The target is an ATPase from a Bacteroidota bacterium.

Target sequence: MKAKAKRIIITGPESTGKSTLSKQLANYYQTIYLPEYARTYIENLNRHYNYNDLVKIAKMQIKLEKEFYEKANIFLFIDTGLIITKIWFQEVYNKYPAWLDEAIGDSLPEFYLMCNFDLPWKNDHVRENGSNERRKYLMNRYIQEIESYKVKYYNISGQGKKRLQKAIKYIDNHRKLIIND

Starting nanobody, numbered sequentially along the chain: DVQLVESGGGSVQAGGSLRLSCAASGKTLSLIAMGWFRQAPGKEREGVAAGRLISGTTYYADSVKGRFTVSLDNAENTVYLQMNSLKPEDTALYYCAASPLSFGSGLSERFYGYWGQGTQVTVSS

Backbone model:
């Protein structure tokens, strides 16, 4: 009898390597990852999206998460997850379907891995100030939503192998805590 | 709840230059991509140049590479299009576009939720 897989959601702003990390983790733990469905949907439109497109995206994401969850071994890695879709509804339309809160609550991960932009080790005075405020805004939106569901998150910084190694460390340490409970 | 206002359009002879600007106002901190699209009479609207506001990554249509430069001023919430070596084929209505989420290459209009009214660029022989 196979133990149920555990969900780990990789989230964060665009251009932070979420998809690459999700694929790398699935390979390392010999399981699968769910790619971001929204990207596939939007890339195949012949028009710009509307509210109903986000509804369709959310419903398909829920369906795919259930299907992949049944196939996963030990872990299911999820690129992006439903929290981003909820934030997308809020930022563009100032509203979202009430059932989305229930869907998120019914499929909470063990924890989130929050991919972030590389933090400068040098003087921040040489970086573009508007970009820094924009990063803070987006990160706060993600954190607020995650914390509203009372789920832990771990910040993943760095590039390449270092980032993967940090993610593996958090996952393995979490497994030890569950086992030694 | 973002407004986009383009400016800088006009008429110029072939070989000339123009600089378009687009100022965003409203809920601008959620924006992560801005760009320029154009539509010539009787043609489909096409992506010209775009940029990601956080990473600074830029994208250009092949037809404008080396001639056009997109740049971003995050402090002013403004995107610019510097158009050099203009050709009659560049004649079009130029639209500014913006998105709170970024997907793919950034030159497809399907990724953009906010649009300006457009500014006319006319390039004569």

All structures and outcomes here are computed rather than measured, and real binding may differ.

## Trial 1: positions 53, 54 and 110

Do L to F at position 53, I to G at 54 and R to I at 110 leave binding unchanged? No, predicted binding falls sharply. In the parent, the best design so far, CDR2's L53 and I54 rest against target R134, while CDR3's R110 hydrogen-bonds to the backbone of target E43 and L45. Isoleucine's side chain cannot make those bonds, but the variant has no reliable pose to show which substitution matters.

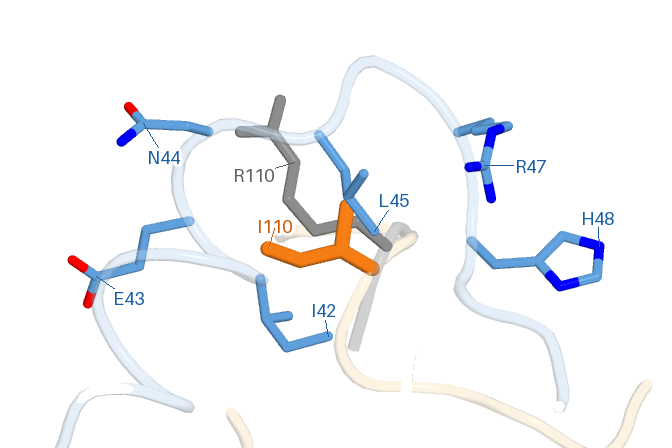
R to I at 110, overlaid on the parent's pose near target E43 and L45, with the old side chain gray, the new orange and target residues blue. Dashes in these pictures mark polar contacts in a single prediction; the text follows the consensus of the predictions, so the two can differ.

## Trial 2: position 110

Would you keep or drop R to K at position 110? Keep it; predicted binding improves, and this becomes the parent. Lysine preserves the bonds to the target's E43 and L45 backbone and leans on R47 instead of I42. Elsewhere, binder P100 meets target H48, and binder L101 bonds to target Y49. The smaller cation may let CDR3 settle better.

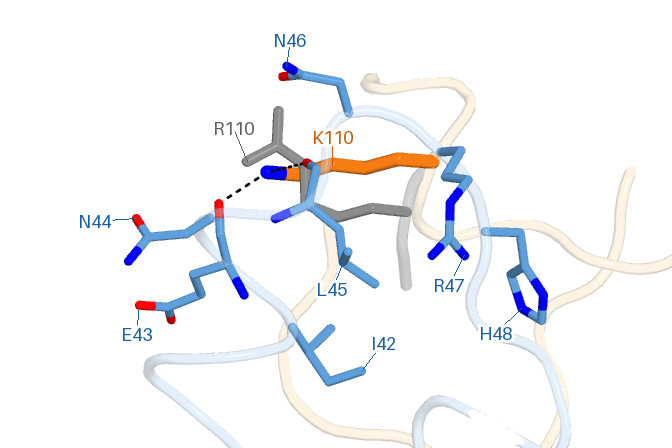
R to K at 110, beside target E43, L45 and R47.

## Trial 3: positions 53, 56 and 102

Should I worry about L to G at position 53, G to I at 56 and S to E at 102? Yes, binding is predicted to worsen greatly. The parent's L53 touches target R134, its G56 only grazes the target, and its S102 lies against target Y49. Glycine removes a packing side chain while the others add bulk or charge, but without a dependable pose the cause stays open.

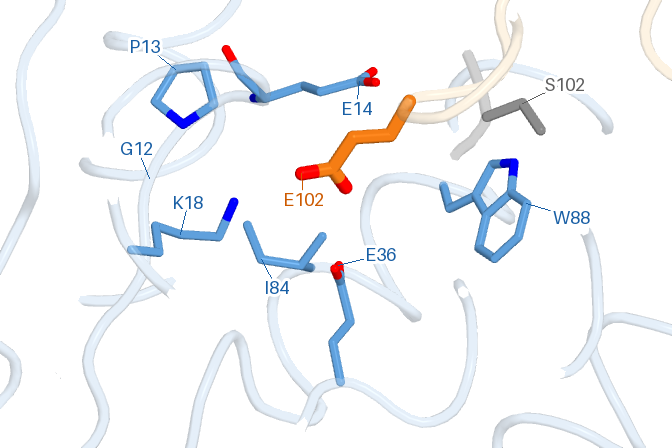
S to E at 102, overlaid on the parent's pose near target E14, I84 and W88.

## Trial 4: positions 55, 58 and 103

Do S to H at position 55, T to F at 58 and F to L at 103 make a better binder than the parent? No, a poorer one is predicted. In CDR2, H55 and F58 turn glancing contacts into closer ones, with target E14, S15 and F117, and with V126, respectively. L103 keeps phenylalanine's target neighbours, E36, A38, R39 and W88, though it may fill that space less well. Binder S102 also leaves target Y49.

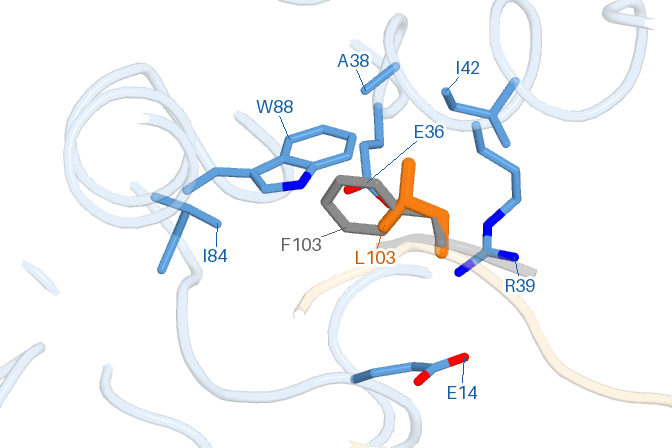
F to L at 103, among target E36, A38, R39 and W88.

## Trial 5: position 53

Does L to Y at position 53 leave binding unchanged? No, modelled binding goes down. Both side chains lie against target R134, so the contacts do not explain the loss.

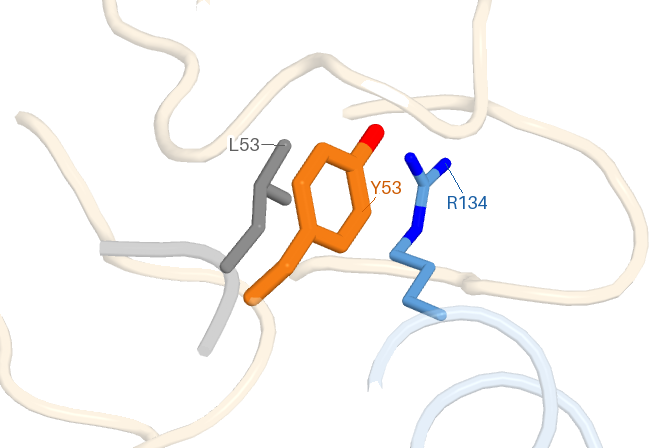
L to Y at 53, beside target R134.

## Trial 6: positions 28, 103 and 104

Would you keep or drop T to D at position 28, F to K at 103 and G to N at 104? Drop them; predicted binding suffers badly, and no convincing pose emerges. In the parent, CDR1's T28 bonds through its backbone to target R134, G104 skims the surface, and F103 nestles against target R39 and W88. Replacing that ring with a positive charge near R39 could be costly, though the substitution is not tested alone.

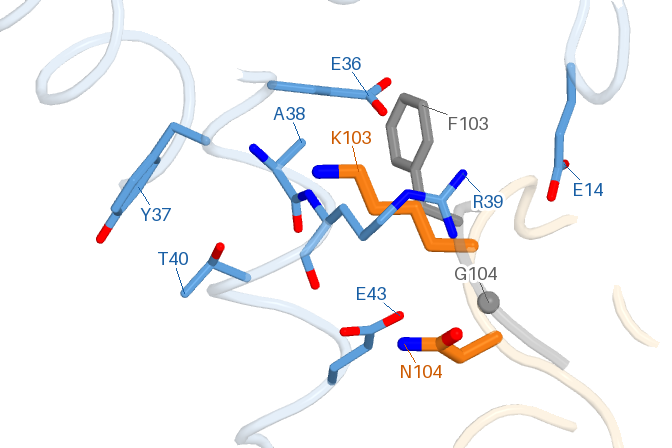
F to K at 103 and G to N at 104, overlaid on the parent's pose near target E36, A38 and R39.

## Trial 7: positions 54, 57 and 110

Is there reason to worry about I to L at position 54, T to S at 57 and K to R at 110? No, predicted binding stays about level, and the parent stands. L54 keeps isoleucine's contacts with target F117 and R134 and adds L138, while S57 only brushes the target. R110 retains the bonds to the target backbone. Arginine did less well on its own, so the other substitutions may compensate.

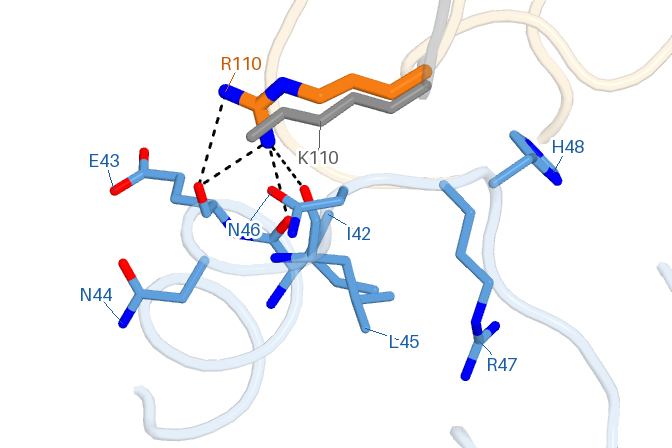
K to R at 110, beside target I42, E43 and L45.

## Trial 8: positions 55, 99 and 101

Do S to T at position 55, S to E at 99 and L to M at 101 give a better binder? Yes, the prediction improves, and this is the new parent. In CDR3, E99 hydrogen-bonds to target H48 and Y49, where serine had no steady contact. M101 stays against target W88 but gives up leucine's backbone bonds, and T55 remains peripheral. Binder F103 gains a backbone bond to target R39. No single substitution can be credited.

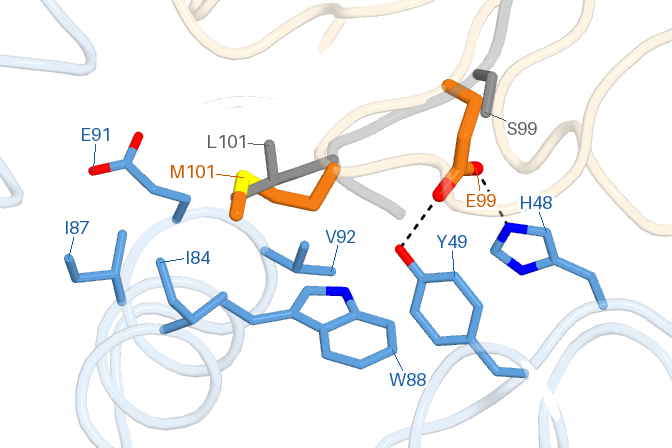
L to M at 101 and S to E at 99, near target H48, Y49 and W88.

## Trial 9: position 99

Does E to M at position 99 leave binding unchanged? Yes, roughly, in the model, so glutamate stays. Methionine loses contact with target H48 and Y49, but binder P100 and M101 pick those residues up. Glutamate's hydrogen bonds therefore seem dispensable.

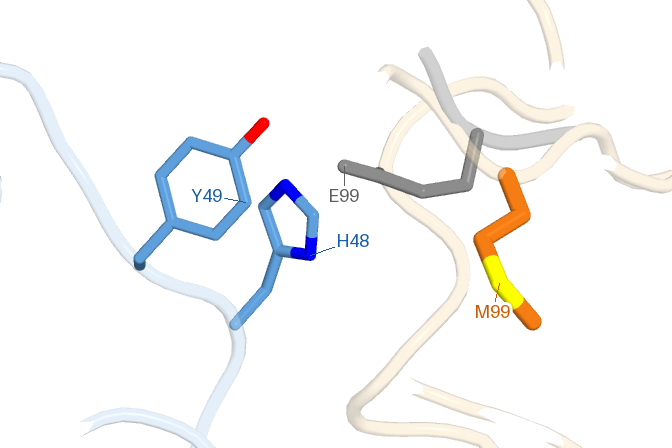
E to M at 99, near target H48 and Y49.

## Trial 10: positions 101, 109 and 110

Would you keep or drop M to P at position 101, E to G at 109 and K to R at 110? Drop them; predicted binding is far weaker. P101 touches target I87 and E91 instead of W88, R110 lacks lysine's bond to target E43, and G109 merely grazes target H48. Arginine is tolerated in trial 7, so lost packing on W88 or a reshaped loop seems the likelier cause.

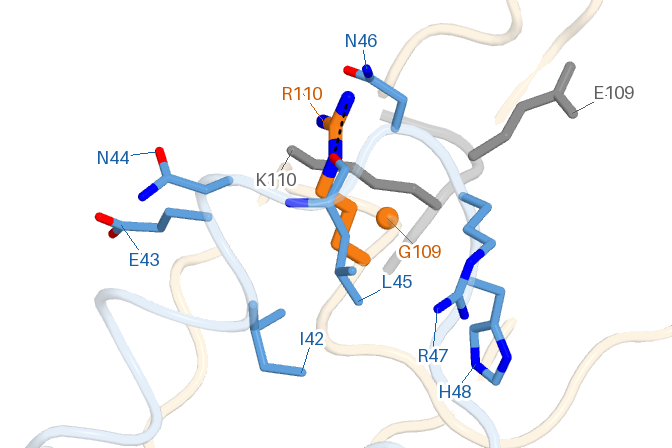
K to R at 110 and E to G at 109, near target E43, L45 and H48.

## Trial 11: positions 102, 109 and 113

Should S to P at position 102, E to R at 109 and G to Y at 113 worry me? No, they should enhance binding greatly, and the variant becomes the parent. P102 packs against target I84 and W88, where serine only brushed E14. Y113 trades glycine's backbone bond to target H48 for contact with Y49, V92 and Y93, including a hydrogen bond to Y93. Position 109 has no steady contact either way. Covering these hydrophobic surfaces plausibly drives the gain.

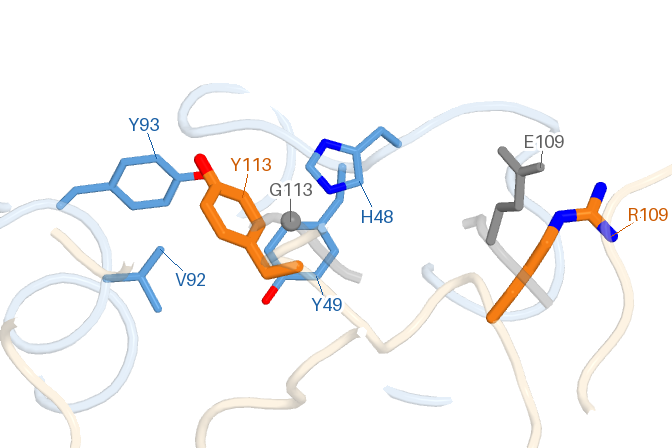
G to Y at 113 and E to R at 109, with target Y49, V92 and Y93.

## Trial 12: positions 102, 110 and 113

Do P to S at position 102, K to R at 110 and Y to G at 113 improve on the parent? No, the modelled binder is poorer, and its pose shifts. R110 still bonds to the target backbone, but S102 loses the snug contact with target I84 and W88, and G113 abandons target Y49, V92 and Y93. Since binder R109 remains, it apparently cannot sustain the earlier gain alone.

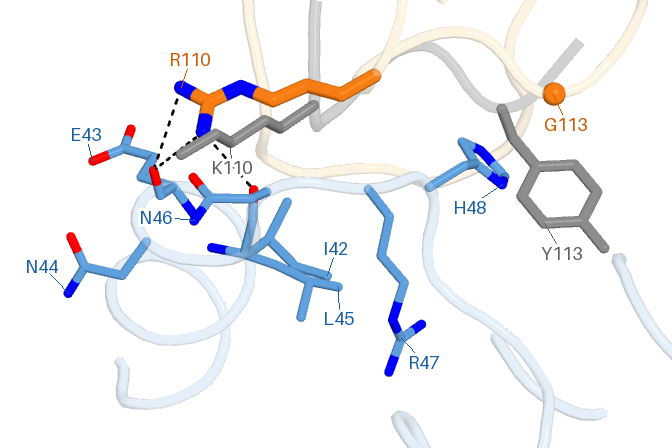
K to R at 110 and Y to G at 113, near target E43, L45 and H48.

## Trial 13: position 30

Does S to Y at position 30 leave binding unchanged? Yes, the prediction hardly moves, and serine stays. This CDR1 residue exchanges a hydrogen bond to target E91 for added packing on V92, while binder K27 loses its bonds to target Q90 and N94. Gains and losses may cancel.

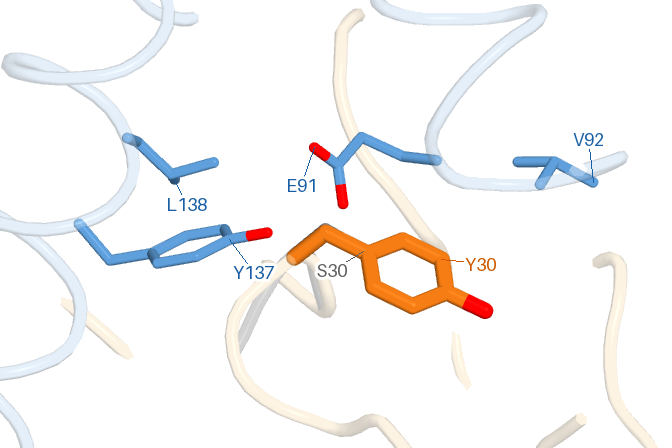
S to Y at 30, beside target E91 and V92.

## Trial 14: position 102

Would you keep or drop P to T at position 102? Drop it; predicted binding suffers. Threonine loses contact with target I84 and W88, and a restored salt bridge between binder R52 and target E14 does not make up for it. Proline itself evidently matters, probably through nonpolar packing or by stiffening the loop.

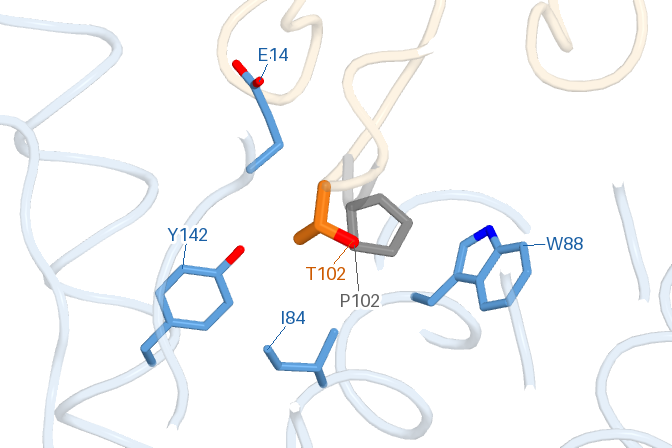
P to T at 102, near target E14, I84 and W88.

## Trial 15: positions 53, 54 and 56

Need I worry about L to F at position 53, I to L at 54 and G to Q at 56? No, predicted binding is about the same, so the parent stays. F53 still meets target R134, L54 still meets target F117, R134 and R135, and Q56 just skims target N129. A ring can thus fit at 53, at least in this combination.

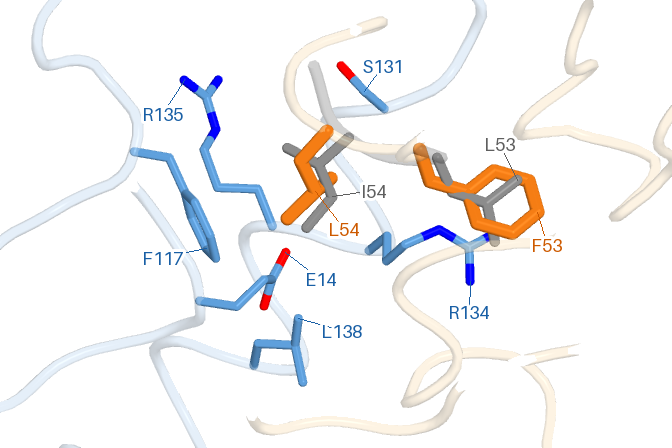
I to L at 54 and L to F at 53, near target F117, R134 and R135.

## What the target wants

The best design comes from trial 11 and is predicted to bind far better than the start. It carries T55, E99, M101, P102, R109, K110 and Y113.

Final sequence: DVQLVESGGGSVQAGGSLRLSCAASGKTLSLIAMGWFRQAPGKEREGVAAGRLITGTTYYADSVKGRFTVSLDNAENTVYLQMNSLKPEDTALYYCAAEPMPFGSGLSRKFYYYWGQGTQVTVSS

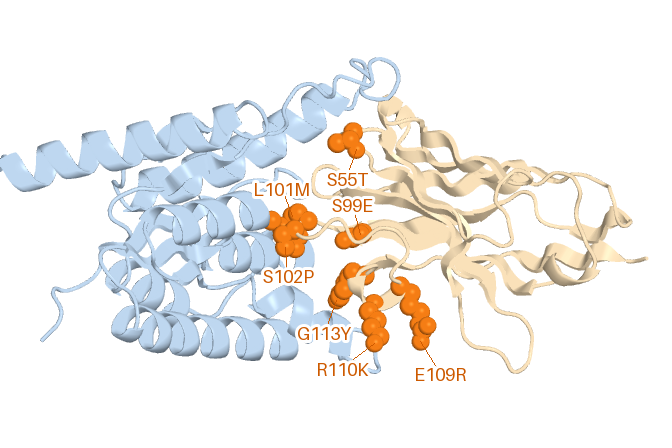
The final complex, with the target pale blue, the binder pale orange and side chains that differ from the start as orange spheres.

The predictions favor a CDR3 that covers the target's hydrophobic surface: methionine at 101, proline at 102 and phenylalanine at 103 around target W88, and tyrosine at 113 against target Y49, V92 and Y93. Of these, only proline has support from a single substitution. Position 110 suits a cation that bonds to the target's E43 and L45 backbone, preferably lysine.

The favored designs also keep binder K27 paired with target E91, and surround target R134 with the CDR1 backbone, framework N74 and N77, and nonpolar residues at 53 and 54. Positions 30 and 99 tolerate the alternatives tried.

The predictions argue against tyrosine at 53 and threonine at 102. Glycine at 53 or 54, proline at 101, leucine or lysine at 103 and isoleucine at 110 are also suspect, though each fares poorly only alongside other substitutions.